Nanobody binding to an SseB N-terminal domain protein

A histidine on a short helix, with acidic residues on either side, marks this site on the SseB protein N-terminal domain-containing protein from Pseudonocardiaceae. Beside the helix lie valine-rich strands. All structures and binding changes described here are computed, and none has been measured.

Target: MTETPKFTVPPGFPPAVYVPCGQYPAGDGGSTTAVELRRTDEGKLALLTYSAMDRLVRCCGPHQPWVLVSTEELHHVYDAQPFDVIMLDTELPEELRHRPVPSTSA

Starting nanobody (VHH): EVQLVESGGGLVQAGGSLRLSCAASGSAISDYNAGWYRQAPGKQRVVVASILRSGLTIYSNSVKGRFTISRDNAKNTVYLQMNSLKPEDTAVYYCWLQDRGGTDYWGQGTQVTVSS

Computed backbone of the complex, before any changes:
């Protein structure tokens, strides 16, 4: 029997969490929405999660895109993009927050 | 009881494109997490891209920016648009669904071969 490394959610996590996402170039010239991992000051790659939408807004600002994901499904993020740490309801420093996009797009 | 039928694989030159399709029957794909895995000869099957029932898309670092996963719930079909293909993308590609109970369902696989 071979044990493989796998992600396990810490005890006490809510059954679903808001996961920050961003816009990335798609292969067809458009854009896609995908999980937005962040680096800590120690250089660790972190998945940020939030227990409520108003908490995400307080911690990440009103311009942070997100998707609601069942907590039992978070291992799919790890399987594709291994991260070092998962955080719940952690405040994002203002300099790292999304800002309003200027209305020059069309 | 969900059945998966993949199509769209084949031989393509490096830099080219392919679109894989996975038609599901027996259940609505809107209730499933969905994705594509691939397996090169002698290697483990690894995730390429996933689209969770929540709508979140997730890409492995090796394909991000080049591949796009999508689904059409009305056609009960999952797609993988593969652009800027490289020889290292050569593999058997498997469609994957996962129900709410955590049970995995796999297609039979479709070969993608990228020549230099």
């Amino acid at each position: 029997m071979t044990e493989t490394p796998k992600f396990t959610v810490p005890p006490g996590f809510p059954p679903a969490v808001y996961v920050p996402c961003g816009q990335y170039p798609a292969g067809d010239g458009g854009s896609t929405t995908a999980v937005e991992l962040r680096r800590t000051d120690e250089g660790k790659l972190a998945l940020l999660t939030y227990s409520a939408m108003d908490r995400l807004v307080r911690c990440c600002g009103p311009h942070q895109p997100w998707v609601l994901v069942s907590t039992e499904e978070l291992h799919h993020v790890y399987d594709a993009q291994p991260f070092d740490v998962i955080m719940l309801d952690t405040e994002l420093p203002e300099e790292l927050r999304h800002r309003p996009v200027p209305s020059t797009s069309a | 009881e969900v059945q998966l039928v993949e199509s769209g694989g084949g031989l393509v030159q490096a830099g080219g494109s392919l679109r894989l399709s996975c038609a599901a029957s027996g259940s609505a794909i809107s209730d499933y997490n969905a994705g594509w895995y691939r397996q090169a000869p002698g290697k483990q099957r690894v995730v390429v891209a996933s689209i969770l029932r929540s709508g979140l898309t997730i890409y492995s670092n090796s394909v991000k920016g080049r591949f796009t996963i999508s689904r059409d719930n009305a056609k009960n079909t999952v797609y993988l648009q593969m652009n800027s293909l490289k020889p290292e993308d050569t593999a058997v590609y498997y469609c994957w669904l996962q129900d709410r109970g955590g049970t995995d369902y796999w297609g039979q696989g479709t070969q993608v071969t990228v020549s230099s």

Numbering runs sequentially along each chain, without an antibody scheme. The histidine is target H76, and the binder surrounds it with L52 and I58 of CDR2 and W96 and Q98 of CDR3. Binder N33 of CDR1 and R53 of CDR2 engage target E73, while binder L56 and T57 lie along the strands. Every mutation is in the binder, and each mutant is compared with the reference, the best design up to that point.

It seems from the prediction that N33R/L52H/Q98T, placed in the starting design, is very unfavorable to binding. N33 hydrogen bonds to target E73, L52 rests against H76, and Q98 hydrogen bonds to the same histidine. The mutant cannot be placed reliably on the target, and with so much of the helix contact altered at once, no single mutation can be blamed.

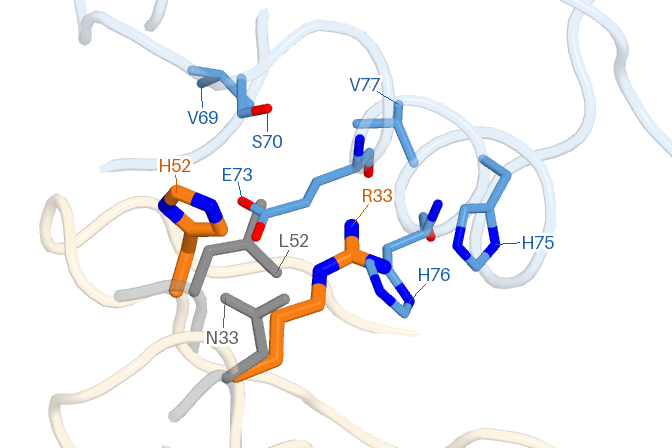
L52H and N33R overlaid on the reference pose near target E73 and H76, with old side chains gray, new ones orange and target residues blue. Here and below, any dashes link polar atoms that lie close in one sampled model; a bond that most other predictions lack is treated as absent in the text.

Consider L56V, which is predicted to worsen binding greatly. L56 sits in a nonpolar patch formed by target A34, V35, V67 and V69. Valine is also hydrophobic, but it is shorter and branches next to the backbone, so it probably cannot fill the same space. No dependable pose emerges.

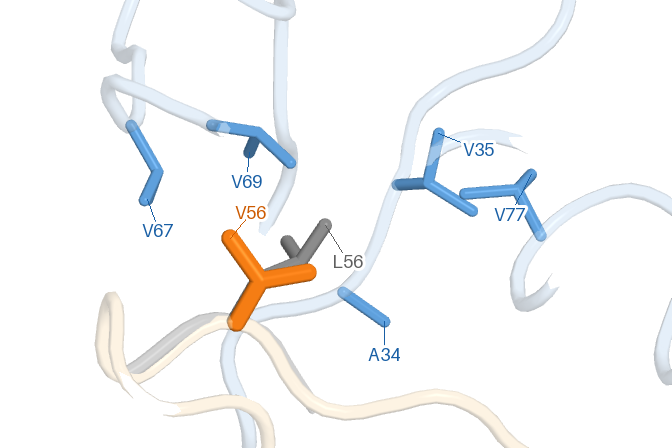
L56V overlaid on the reference pose beside target A34, V35, V67 and V69.

When L56V/Y59P/Q98N is introduced into the reference, modelled binding declines steeply. Besides shortening L56, this replaces Y59, which leans on target T32 and bonds through its backbone to Q81, and shortens the side chain that reaches H76. The pose is again uncertain. L56V alone has that effect, so this mutant says little about the other mutations.

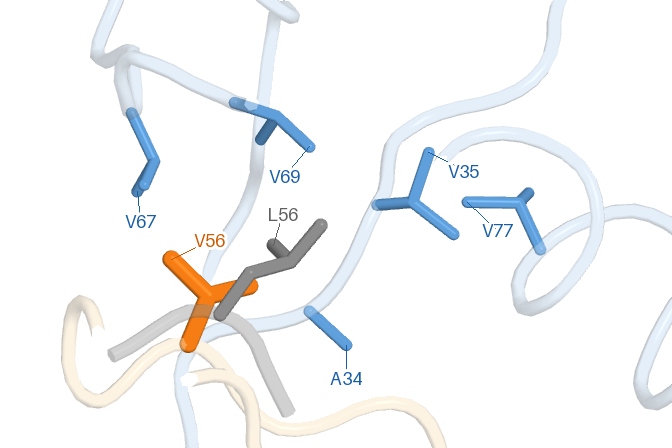
L56V of the triple mutant, overlaid on the reference pose near target V35, V67 and V69.

The binder with N33S/Q98W/D104S is expected to bind far more avidly than the reference. S33 keeps the hydrogen bond to target E73 and also touches and bonds to H76. W98 trades a hydrogen bond to H76 for a broad contact with E72, H75 and H76, while position 104 has no lasting target contact before or after. Nearby, binder L52 gains V69 and E73, R53 gains a salt bridge to E72, and I58 loses H76. The smaller serine may let the helix settle closer, though this mutant cannot apportion the credit. It becomes the reference.

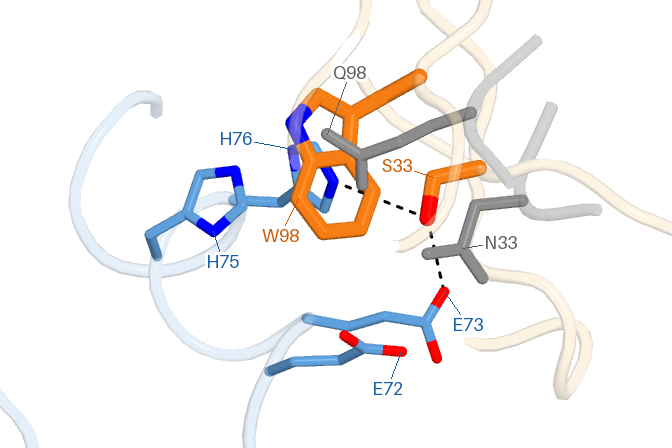
Q98W and N33S beside target E72, E73, H75 and H76.

T57Y appears strongly unfavorable to binding in the model. T57 hydrogen bonds to target T32 and to the backbone of T33, and its own backbone pairs with T33 and V35 like a neighboring strand in a sheet. Threonine suits that arrangement, being compact, polar and at home in strands. Tyrosine carries its hydroxyl much farther out, and the mutant finds no convincing pose.

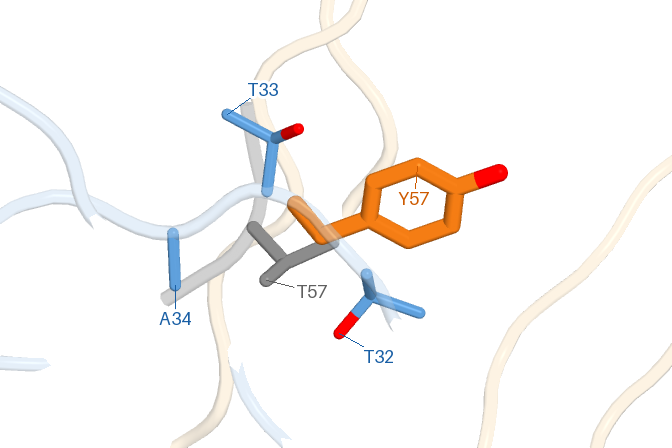
T57Y beside target T32, T33 and A34.

Consider S54I, which the model expects to weaken binding severely. S54, in CDR2, only grazes target V67, L68 and V69, and the isoleucine mutant has no reliable placement. So light a contact does not explain the loss. The branched side chain may crowd the strand or distort the CDR2 turn.

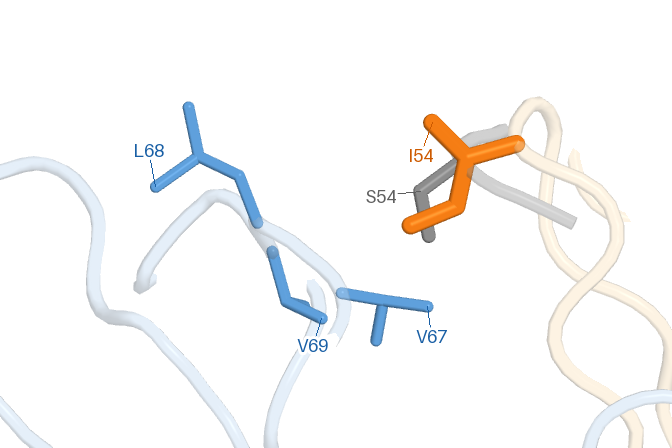
S54I near target V67, L68 and V69.

With L56E in the reference, predicted binding falls sharply. L56 now lies against target T33, A34, V35 and V67. Glutamate would bring a charge into this largely nonpolar patch, giving up water with no opposite charge in return, which plausibly explains why the model cannot settle on a pose.

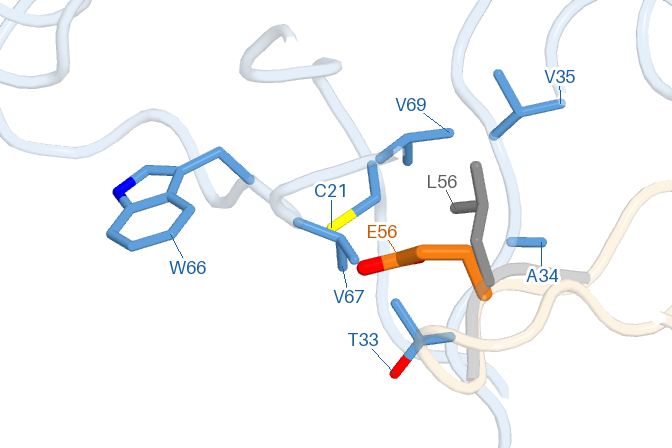
L56E overlaid on the reference pose among target T33, A34, V35 and V67.

The binder with W98Q should, by prediction, bind more avidly than the reference. The restored glutamine gives up tryptophan's contact with target E72 but hydrogen bonds to H75 and H76 and still rests against H76. Binder L52 loses V69. These histidines seem to prefer a polar partner to a large ring. The result also places the earlier gain with N33S/D104S, most likely with the serine at 33, since that one touches the target. This mutant is the new reference.

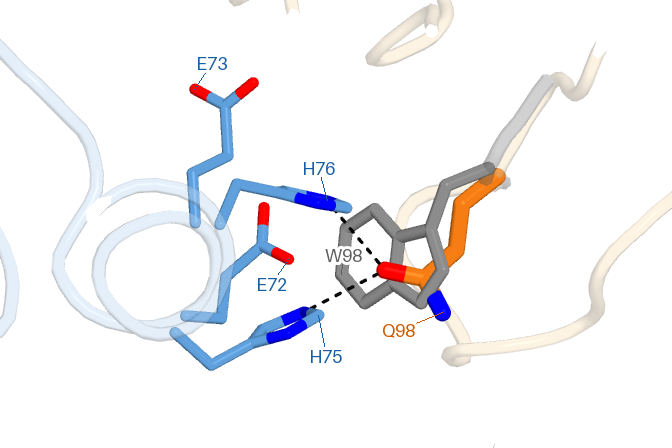
W98Q beside target E72, H75 and H76.

It seems that I58V is inconsequential for computed binding. I58 lies between strand and helix, against target V35, V77, A80 and Q81, and valine reaches the same residues. The extra carbon of isoleucine apparently adds little here. The reference keeps I58.

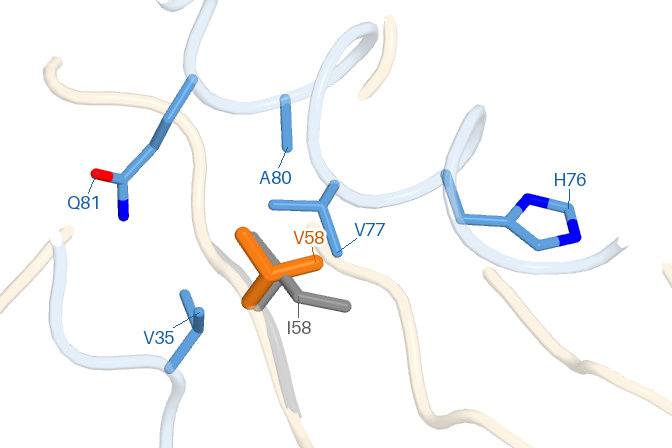
I58V among target V35, V77, A80 and Q81.

Consider L56F, which tends to worsen binding in the model. The ring still meets target T33, V35 and V67 but loses A34, and the binder shifts. Although I58 regains H76, the hydrogen bonds from binder S33 to E73, R53 to S70 and T57 to T32 disappear. Phenylalanine fares less badly than valine or glutamate did, yet it seems to fit only by pushing its neighbors out of position.

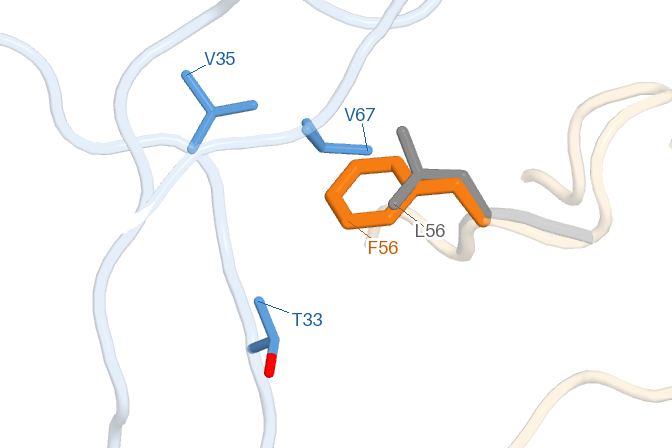
L56F beside target T33, V35 and V67, with the previous binder overlaid on the new pose.

When T57L is introduced, predicted binding drops a long way. Leucine merely brushes target T32 through V35, and the hydrogen bonds of this position are lost, including the backbone pairing. Binder I58 leaves V35 and Q81 for H76, and Q98 no longer rests against H76. Together with T57Y, this suggests that the strand pairing depends on a small side chain able to hydrogen bond close to the backbone.

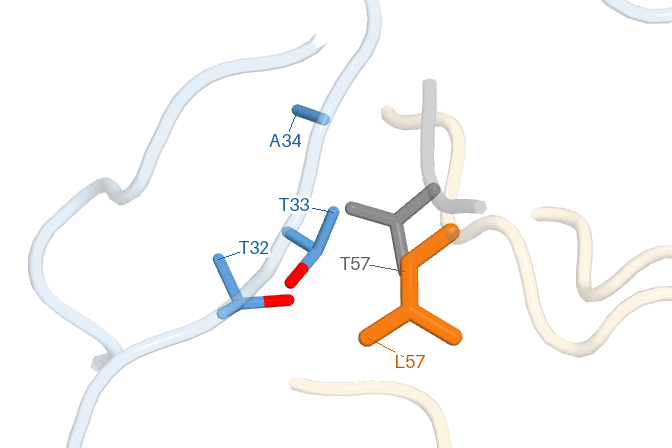
T57L beside target T32, T33 and A34.

The binder with Y59P is predicted to bind more avidly than the reference. By now Y59 contributes only a backbone hydrogen bond to target Q81, and proline keeps it. Binder L52 recovers V69 and framework T68 gains T32, while Q98 stops leaning on H76. Proline may stiffen the end of CDR2, or removing the ring may allow a closer approach. Y59P, masked earlier in the company of L56V, is carried forward.

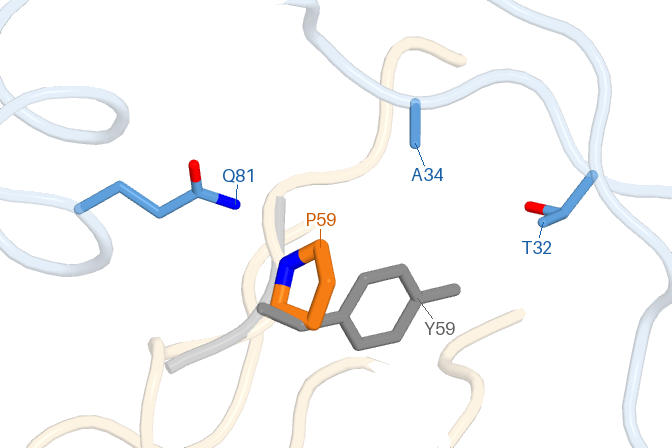
Y59P near target T32, A34 and Q81.

In the model, S33H/S54R/I58R looks very unfavorable to binding. It enlarges the serine that bonds to target E73 and H76, enlarges the serine beside V67 to V69, and puts a charge where I58 meets V35, V77 and A80. No trustworthy pose results. Any of these could be responsible, and their effects cannot be separated.

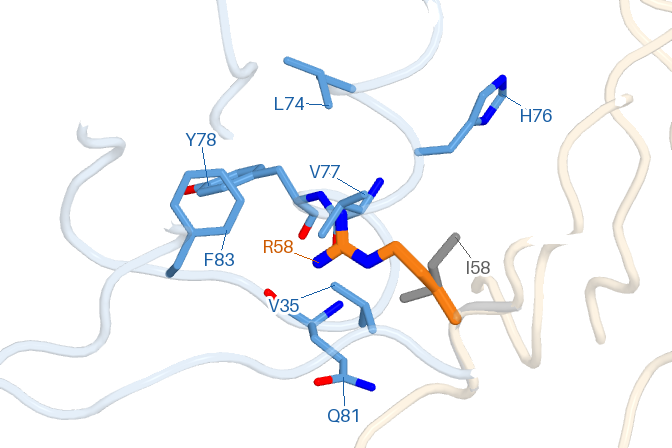
I58R overlaid on the reference pose near target V35, H76, V77 and Q81.

Consider L52N, which is expected to impair binding heavily. L52 spans target V69, E73 and H76, linking the strand to the helix. Asparagine has a similar branched shape but is polar, and the mutant cannot be positioned with confidence. The position probably needs a nonpolar surface despite its polar neighbors.

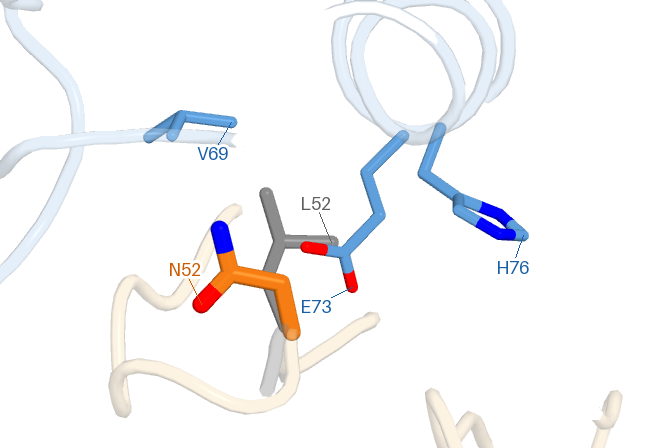
L52N overlaid on the reference pose beside target V69, E73 and H76.

When S33D enters the reference, modelled binding declines drastically and the pose becomes uncertain. Serine hydrogen bonds to target E73 and H76. Aspartate cannot ordinarily donate a hydrogen bond to E73 and would likely repel it. The similarly sized but neutral asparagine of the starting design does bond to E73, which points to charge as the problem.

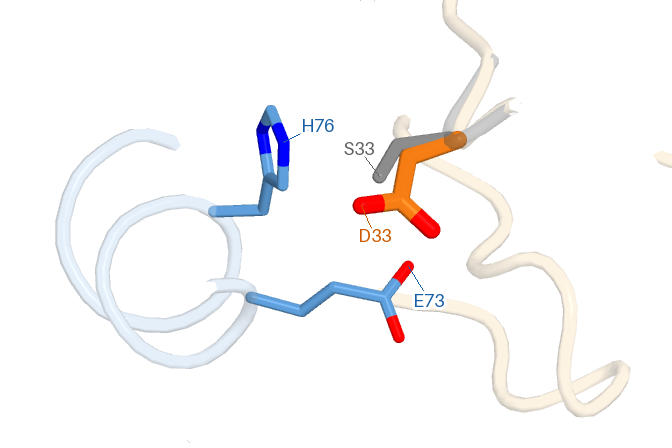
S33D overlaid on the reference pose beside target E73 and H76.

The binder with R100M should bind about as avidly as the reference, according to the model. R100, in CDR3, forms a salt bridge with target E72. Methionine lies against that glutamate instead, and binder Q98 regains its close contact with H76. Either the bridge is worth little or the new packing offsets its loss. R100 stays.

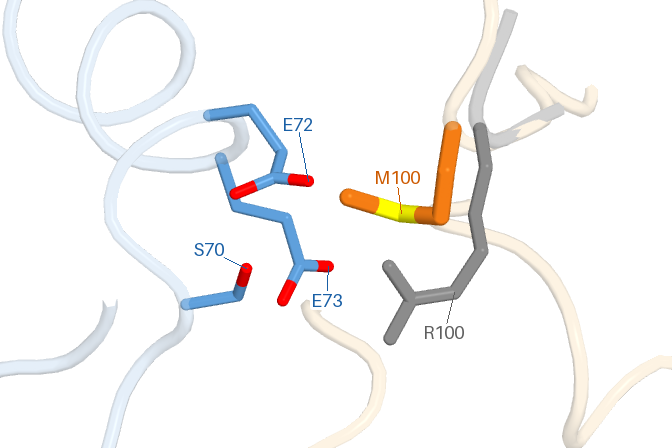
R100M near target S70, E72 and E73.

It seems that R53H is highly unfavorable to predicted binding. R53 forms salt bridges with target E72 and E73, hydrogen bonds to S70, and also holds E73 through its backbone and by packing. Histidine keeps no steady contact, and the binder moves to a different pose. Being shorter and mostly uncharged, it presumably cannot span the acidic start of the helix as arginine does.

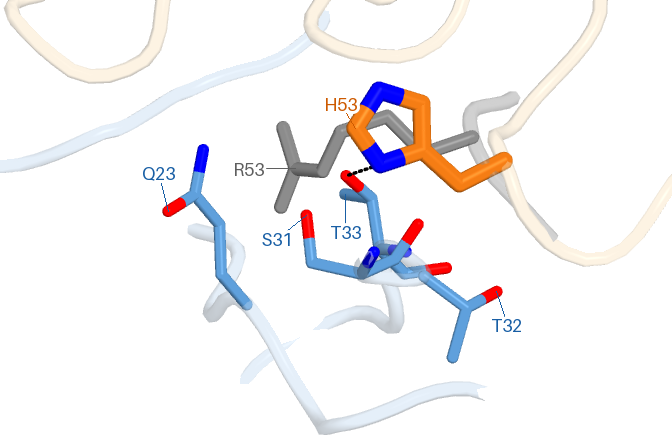
R53H with target Q23, S31, T32 and T33, and the previous binder overlaid on the new pose.

Consider R100Y, which tends to leave computed binding alone. The salt bridge to target E72 gives way to a glancing contact at no evident cost. As with methionine, the charge at 100 appears dispensable, perhaps because R53 already pairs with E72. The reference is unchanged.

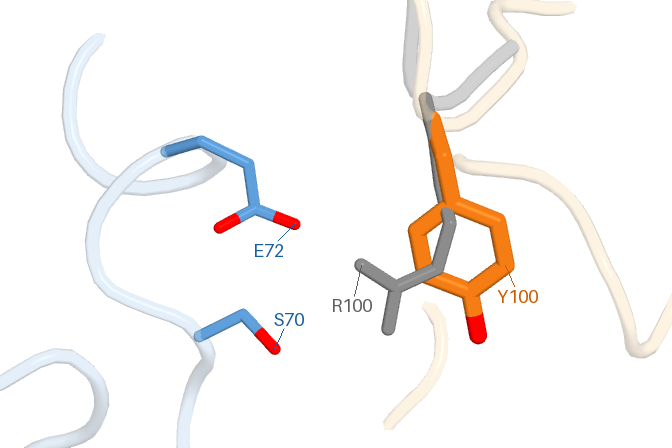
R100Y near target S70 and E72.

When S50L/L52F/T57S is introduced, predicted binding deteriorates greatly. S50 of CDR2 is barely in reach of target H76, L52 covers V69, E73 and H76, and T57 pairs with the strand. The mutant has no well-defined pose. Added bulk beside H76 may crowd the helix, or serine may support the strand less well than threonine, but no mutation is isolated here.

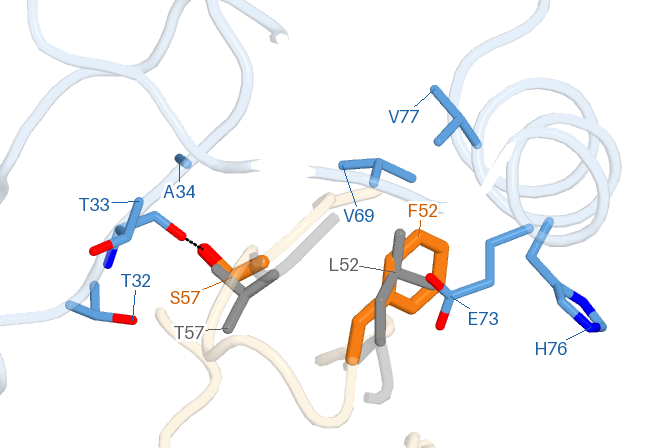
T57S and L52F near target T32, T33, V69, E73 and H76.

The best design overall is the Y59P mutant, which differs from the start by N33S/Y59P/D104S. It has a confidently modelled interface and is predicted to bind far better than the starting nanobody.

Final design: EVQLVESGGGLVQAGGSLRLSCAASGSAISDYSAGWYRQAPGKQRVVVASILRSGLTIPSNSVKGRFTISRDNAKNTVYLQMNSLKPEDTAVYYCWLQDRGGTSYWGQGTQVTVSS

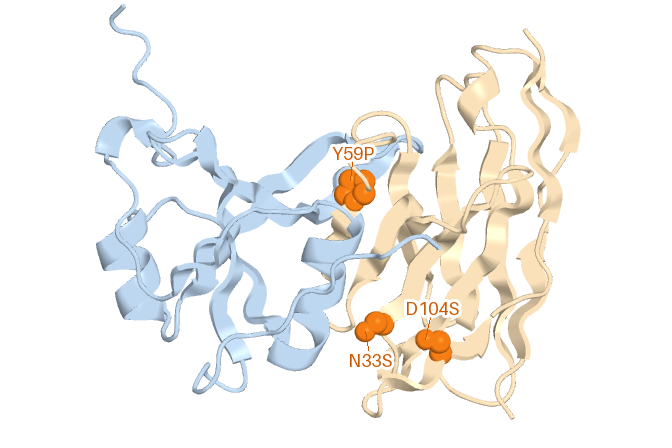
The final complex, with the target pale blue, the binder pale orange and the side chains that differ from the start as orange spheres.

For this target, the predictions favor a binder whose CDR2 grips both the strands and the helix. On the strands, that means leucine at 56 against target A34, V35 and V67, and threonine at 57 pairing with T32, T33 and V35. Isoleucine or valine serves at 58, and proline is preferred to tyrosine at 59. On the helix, they favor nonpolar leucine at 52, arginine at 53 for E72 and E73, a small neutral hydrogen bond donor such as serine at 33, and glutamine at 98 for H75 and H76, with W96 alongside. The binder's framework adds untested contacts at the rim, including R19 with target D28. Position 100 accepts arginine, methionine or tyrosine equally.

The predictions argue against a shorter, aromatic or acidic side chain at 56, bulk at 54 or 57, asparagine at 52, histidine at 53, and a negative charge at 33 facing target E73.